User: The target is a putative peptidoglycan-binding domain-containing protein from Lysobacter, possibly just one domain of it: MKREQAEVIYLKRYWEPKGFCAIENLRTALMIYDWTITSGKAVREVQIVLAEEFSKNVPINNSMGKRTIDAINSVEDQGLLVQRIAVARKRYYTALTVDKDGRPNAKVKFLKGWHNRVDDCLRVSP

The starting design is a 90-residue minibinder: MSELERLADKLAKEAERVIDELEKAGELFFAETLFINLQEVKRDVEEWVETGKISSEQLLENVKNDMEFTLRHAPSLKRIVEEIERYVNQ

Structure prediction before any mutation:
Amino acid sequence: MKREQAEVIYLKRYWEPKGFCAIENLRTALMIYDWTITSGKAVREVQIVLAEEFSKNVPINNSMGKRTIDAINSVEDQGLLVQRIAVARKRYYTALTVDKDGRPNAKVKFLKGWHNRVDDCLRVSP
Amino acid sequence: MSELERLADKLAKEAERVIDELEKAGELFFAETLFINLQEVKRDVEEWVETGKISSEQLLENVKNDMEFTLRHAPSLKRIVEEIERYVNQ
């Protein structure tokens, strides 16, 4: 059994107190929740995707509130939504690997692992 | 440099040391997560300095949010965040 699949099951069981259980599409909920574990600004970045790429009227406040949950659930093409969130997540990680001059810093070695984690979330689909 | 800036610098320096220890110990998930959180903290501190519109209390809450996961597993960092909290609450 793959450890990553077991981790997905356990992550789903622990997100209920934070309101993630109200997100109807499981892969979308997992992608967002997994990002919040490692990144304090993840919800803010998701809200930006919803506002800019899906034209949703959502506050950019880094809080998984009702308006944000409703906006997520209102996207007809959840597969596209999760793909656009994955792109935003990968861009977020890539930005962490460059210094102010645009040069890779020593942490570029982590980038492949971070991108693989995003891809793992995408592979957990119905 | 204000005392809060000094404490924030202390936090960042200790986080860098802890990241190095975690990498050497093979704890790569924690090392990577703490690195991400440290960059988020640095951005929050920069915003606090540059705008002058974020209270010390809000900066503390932002820092705690950025490091929520990693503080559970890094006692030296938790102690410094507690120093910051004591300073802010005086």

Where do they meet?

Advisor: The binder's second helix, flanked by the first and third, lies across two target patches. One includes Ile37 to Lys41 and Tyr92, and the other includes Leu96, Lys107, Lys109, Phe110 and Trp114. All structures and effects on binding here come from prediction, not from laboratory measurement.

User: What does E32A do to the binder?

Advisor: Glu32 rests against the target's Phe110 and Trp114 and hydrogen-bonds to the latter. Predicted binding is greatly reduced, and the mutant has no reliable placement. Alanine cannot make that hydrogen bond, which probably matters in this design.

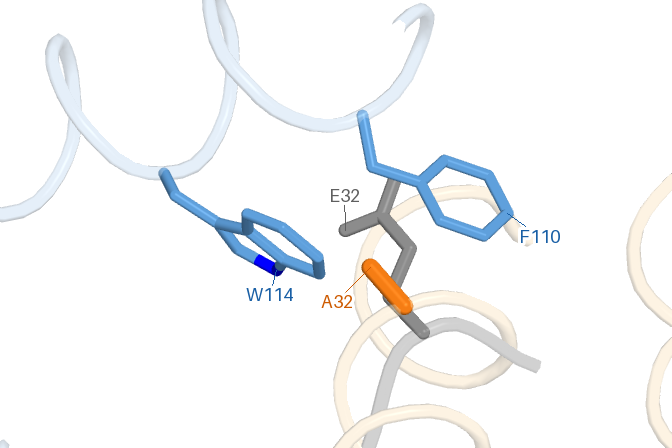
E32A beside target Phe110 and Trp114, with the old side chain gray, the new one orange and target residues blue. In every panel, a dashed line is a polar contact in that particular model; the text goes by what most predictions agree on, which may be fewer bonds.

User: And E32Y?

Advisor: This replaces the same contacts with Phe110 and Trp114. Computed binding goes down sharply, and the complex is again uncertain. A rigid ring may be too bulky beside those aromatic residues. The starting design remains the running best.

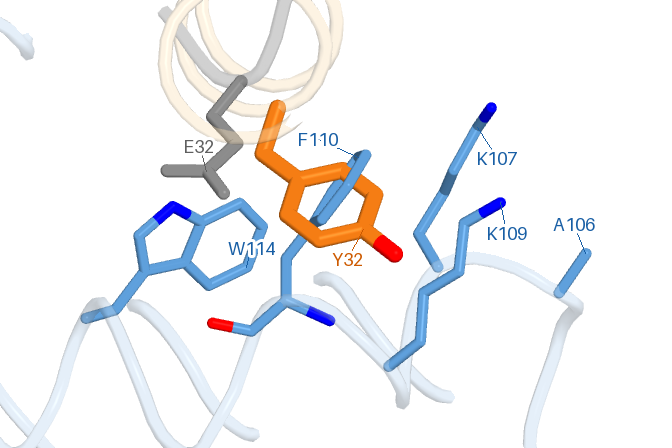
E32Y laid onto the earlier pose, near target Lys107, Phe110 and Trp114.

User: What about F29I with E40Q?

Advisor: The binder's Phe29 touches the target's Thr38 and Arg117. Its Glu40 lies against Ser39 and hydrogen-bonds to Tyr92 and the Gly40 backbone. The pair is predicted to be strongly deleterious, with no dependable binding position. Isoleucine offers less surface and glutamine is a weaker hydrogen-bond acceptor, so either could be responsible.

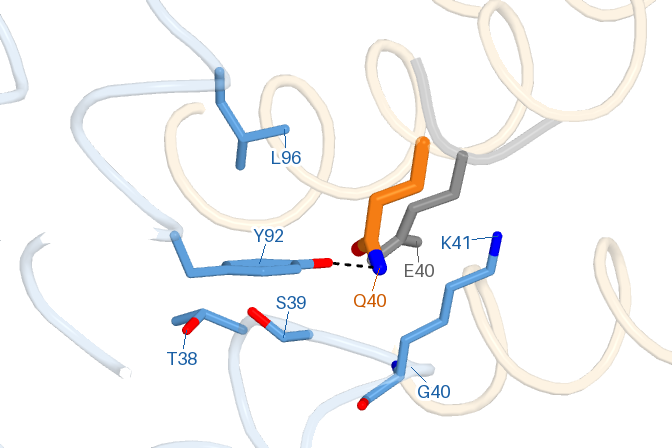
E40Q among target Ser39, Gly40, Lys41 and Tyr92.

User: Suppose F29I comes with D44Q instead?

Advisor: Besides Phe29's contacts, this involves the salt bridge from the binder's Asp44 to the target's Lys41. Predicted binding is much reduced, and the arrangement is unresolved. The shared F29I is a suspect, but it never appears alone, and losing the charge pair could also hurt.

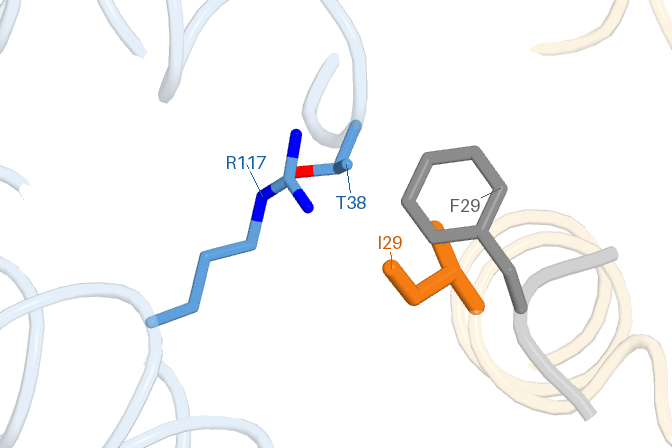
F29I laid onto the earlier pose, beside target Thr38 and Arg117.

User: How does E32D fare with E68Q?

Advisor: Glu32 meets the target's Phe110 and Trp114, while Glu68 on the third helix only grazes its Lys18. Predicted binding is essentially unchanged. Asp32 keeps the Trp114 hydrogen bond, and Gln68 still grazes Lys18. Phe110 contacts are lost, as is the salt bridge from binder Glu23 to target Lys109. A shorter acid apparently suffices here, but neither edit is carried forward.

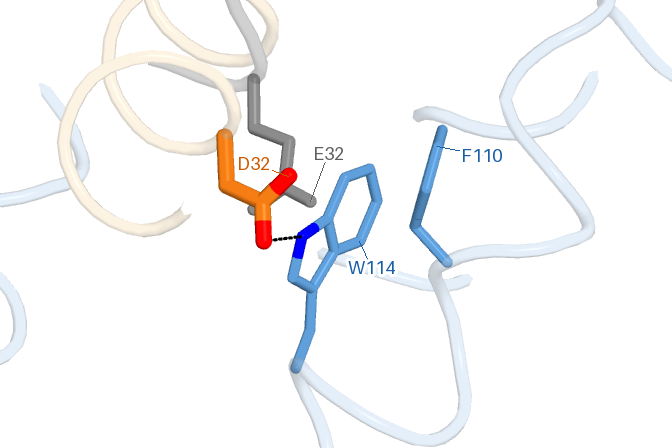
E32D beside target Phe110 and Trp114.

User: What happens with R17K and F69I?

Advisor: Arg17 on the first helix has no lasting target contact, and Phe69 on the third leans on the target's Ile37. Computed binding goes up greatly, making this mutant the running best. Ile69 touches Tyr10 and Tyr14 as well as Ile37. The binder's Phe29, Phe30 and His73 also reach Tyr10, though Phe29 leaves Arg117. Lys17 stays clear of the target, so the likelier explanation, though not isolated, is that a smaller branched side chain at 69 lets the surfaces settle together.

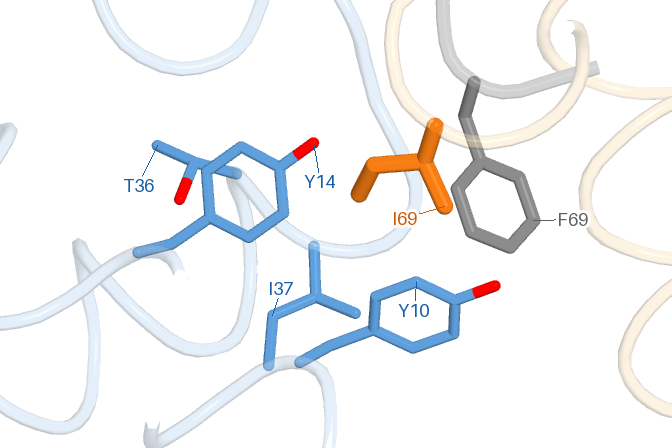
F69I with target Tyr10, Tyr14 and Ile37.

User: From there, what about I69F and H73F?

Advisor: Ile69 contacts the target's Tyr10, Tyr14 and Ile37, and His73 hydrogen-bonds to Tyr10. Predicted binding is heavily reduced. Phe69 keeps Tyr10 and Ile37, while Phe73 touches Met1 instead of Tyr10. The binder's Phe29 and Phe30 lose Tyr10, and Glu32 loses its Trp114 hydrogen bond. The added bulk may shift the binder, consistent with isoleucine suiting position 69, although the lost histidine could contribute.

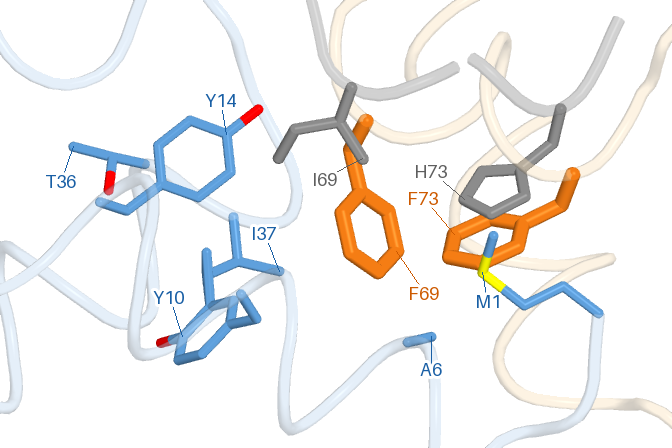
I69F and H73F near target Met1, Tyr10, Tyr14 and Ile37.

User: What does F35Y do?

Advisor: Phe35 on the second helix sits against the target's Lys107 and Trp114. The edit is predicted to be neutral and is not kept. Tyr35 retains both contacts and adds hydrogen bonds to Asn105 and the Leu96 backbone. Those may only repay the cost of taking the hydroxyl out of water.

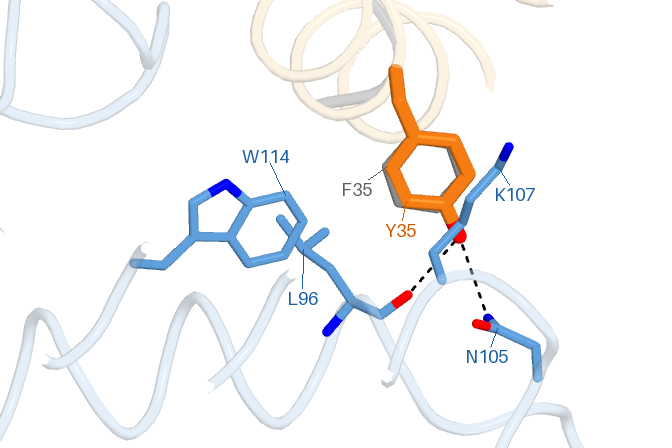
F35Y among target Leu96, Asn105, Lys107 and Trp114.

User: And E23D?

Advisor: Glu23 on the first helix forms salt bridges with the target's Lys107 and Lys109. Computed binding goes down. Asp23 pairs only with Lys109, and the binder's Phe29 loses a contact with Arg3. The charge is the same, so glutamate's extra reach probably lets it serve both lysines.

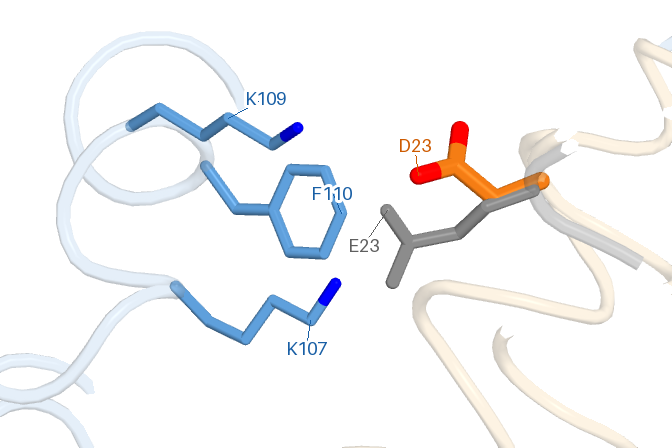
E23D near target Lys107, Lys109 and Phe110.

User: What of F29Y, F30L, N62F and D66R together?

Advisor: Phe29 touches the target's Arg3, Tyr10 and Thr38, and Phe30 touches Met1, Ala6 and Tyr10. Asn62 brushes Lys41, with which Asp66 forms a salt bridge. The combination is predicted to be highly deleterious. Tyr29 only skims Ile37 and Thr38, and Leu30 disengages. Phe62 lies on Gly40 and Lys41, while Arg66 hydrogen-bonds to the backbone of Thr36, Ile37 and Ser39. These gains seem not to offset the lost packing, including binder Ile36 against target Tyr93, but no single edit can be blamed.

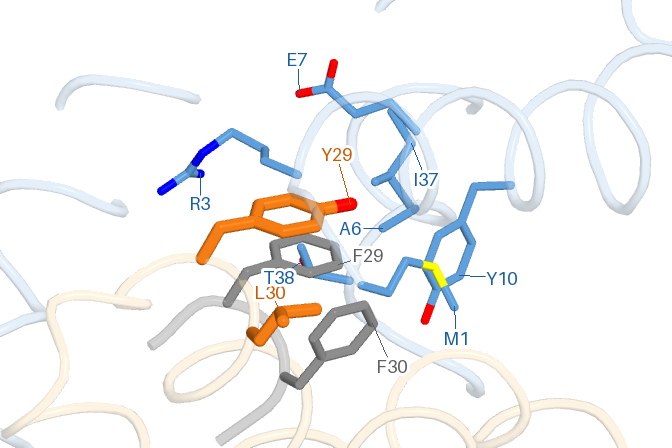
F29Y and F30L near target Arg3, Ala6, Tyr10 and Thr38.

User: How about E27K, F30L, F35K and E40L?

Advisor: Glu27, in a loop, grazes the target's Met1. Phe30 contacts Met1, Ala6 and Tyr10, Phe35 contacts Lys107 and Trp114, and Glu40 hydrogen-bonds to Gly40 and Tyr92. Computed binding goes down steeply, leaving no trustworthy complex. Leucine cannot replace Glu40's hydrogen bonds, and Lys35 would bring positive charge near Lys107. Both are plausible causes.

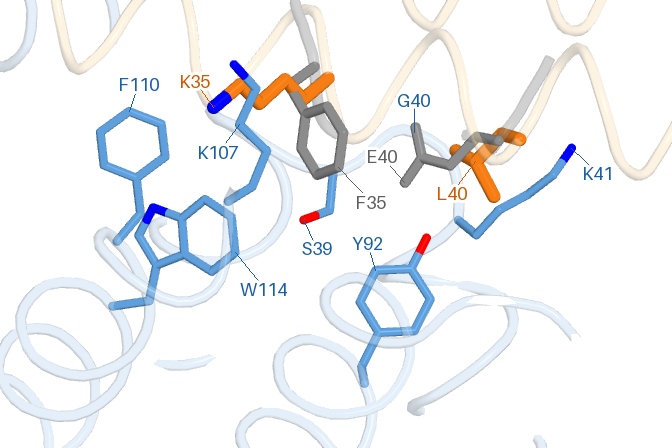
E40L and F35K laid onto the earlier pose, near target Gly40, Tyr92, Lys107 and Trp114.

User: What about L28E, F29W, E32G and F35Y?

Advisor: Leu28 has no regular target contact, and Phe29 touches the target's Arg3, Tyr10 and Thr38. Glu32 meets Phe110 and Trp114, and Phe35 meets Lys107 and Trp114. Predicted binding is improved, and this becomes the running best.

Trp29 rests on Thr38, and Tyr35 hydrogen-bonds to Asn105 and the Leu96 backbone. Glu28 and Gly32 touch Phe110 only lightly, but the binder's Ala31 now packs against it, while contacts with Tyr10 and Tyr14 fall away. Glycine may make room for a different seating, so an acid at 32 is dispensable in this setting. F35Y alone is predicted to be neutral, so the gain likely involves the other edits.

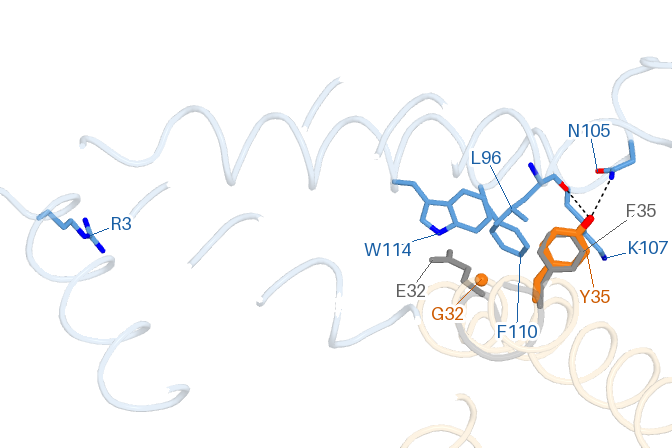
F35Y and E32G with target Leu96, Asn105, Phe110 and Trp114.

User: What does D66S do on top of that?

Advisor: Asp66 on the third helix now hydrogen-bonds to the target's Gly40 backbone. The edit is predicted to be beneficial and joins the running best. Ser66 makes only glancing contact with Gly40, so contacts do not explain the gain. A small, neutral residue may simply be easier to accommodate beside that loop.

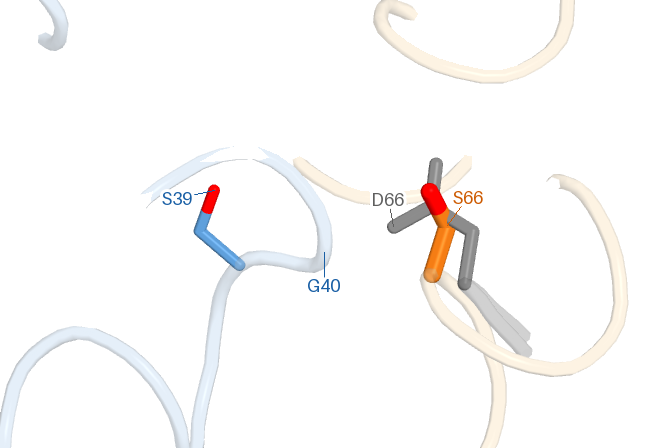
D66S beside target Ser39 and Gly40.

User: And E27H, F30K, E46R and T51E?

Advisor: None of these binder positions consistently touches the running best's target. Computed binding goes down. The new residues also stay clear, but binder Asn65 loses its Gly40 hydrogen bond and Glu23 its packing against Lys109, while Trp29 gains Trp114 and Arg117. The effect seems indirect, perhaps from added positive charge near a lysine-rich site.

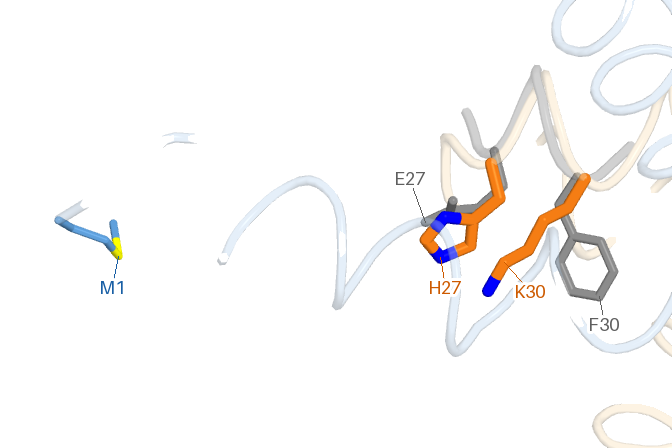
F30K and E27H with target Met1.

User: What happens with N65D and I69V?

Advisor: Asn65 hydrogen-bonds to the target's Gly40 backbone, and Ile69 rests on Ile37. Predicted binding is about the same, and the running best stands. Asp65 merely brushes Gly40, while Val69 keeps the Ile37 contact. This suggests that the hydrogen bond is expendable and that either branched residue fits.

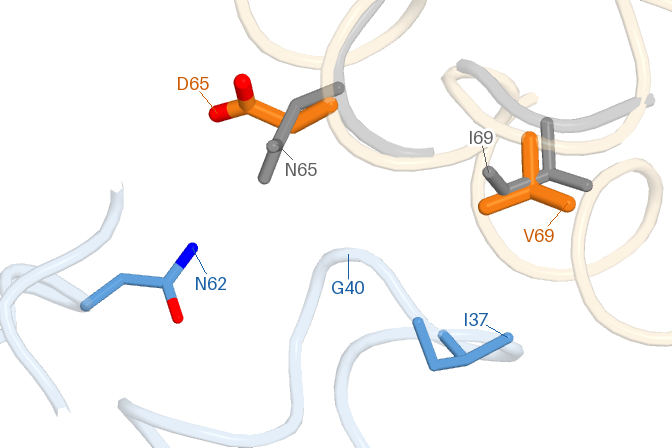
I69V and N65D near target Ile37, Gly40 and Asn62.

User: What about E40W?

Advisor: Glu40 hydrogen-bonds to the target's Ser39, Tyr92 and Gly40 backbone, and lies against Lys41. Predicted binding is drastically reduced, with no convincing placement. Tryptophan probably crowds this polar spot and cannot accept those hydrogen bonds. This single edit also supports a role for Glu40 in the losses with glutamine and leucine.

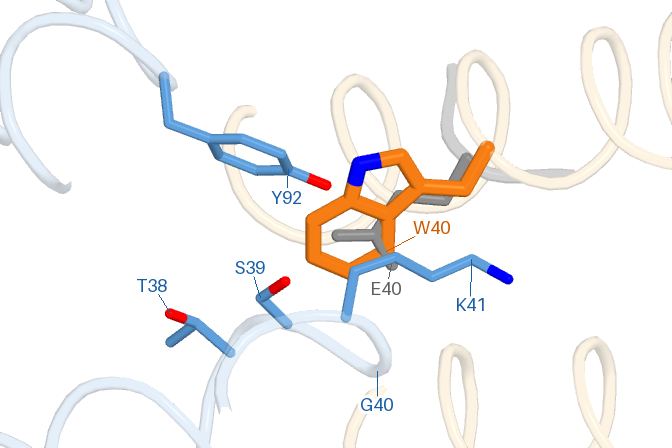
E40W laid onto the earlier pose, among target Ser39, Gly40, Lys41 and Tyr92.

User: And D20S, E23Q, R43E and S66D?

Advisor: Asp20 grazes the target's Lys107, and Glu23 bridges Lys107 and Lys109 while touching Phe110. Arg43 has no lasting contact, and Ser66 brushes Gly40. This set is predicted to be deleterious. Ser20 disengages and Gln23 keeps only Phe110, while Glu43 and Asp66 form salt bridges with the target's Arg44 and Lys41. Those pairs apparently do not make up for neutralizing Glu23, and undoing D66S may add to the loss.

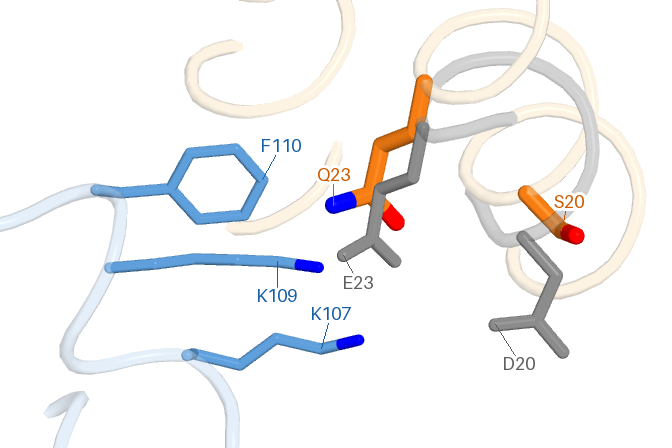
E23Q and D20S near target Lys107, Lys109 and Phe110.

User: Which design is best overall?

Advisor: The one carrying R17K, L28E, F29W, E32G, F35Y, D66S and F69I. Its predicted binding is greatly improved over the start, and its interface is modelled with confidence.

Its sequence is: MSELERLADKLAKEAEKVIDELEKAGEEWFAGTLYINLQEVKRDVEEWVETGKISSEQLLENVKNSMEITLRHAPSLKRIVEEIERYVNQ

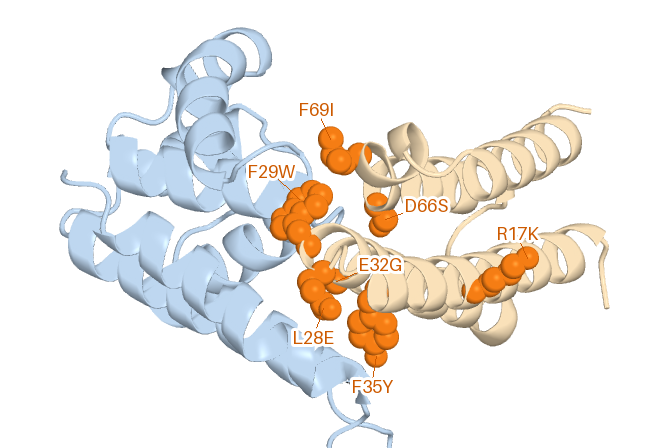
The final complex, with the target pale blue, the binder pale orange and side chains that differ from the start as orange spheres.

User: So what does this target want from a binder?

Advisor: The predictions favor two acidic anchors. Binder Glu40 hydrogen-bonds to the target's Ser39, Gly40 and Tyr92, and Glu23 is long enough to span Lys107 and Lys109. Asp44 adds a salt bridge to Lys41.

Around these they favor nonpolar packing: binder Ala31 on target Phe110, Ile36 on Tyr93, Leu96 and Trp114, and aromatic rings at 29 and 35 on Thr38 and Lys107 respectively. Trp29 and Tyr35 have support as part of a combination, while Ala31, Ile36 and Asp44 are never varied alone. On the third helix, the preference is for isoleucine or valine at 69 against Ile37, and a small serine at 66. Position 32 depends on context, taking an acid in the starting design and glycine once its neighbors change.

The predictions argue against replacing Glu40, shortening or neutralizing Glu23, and placing bulky rings at 32 or 69. They also warn against choosing edits for contacts alone, since added hydrogen bonds and salt bridges do not reliably improve computed binding.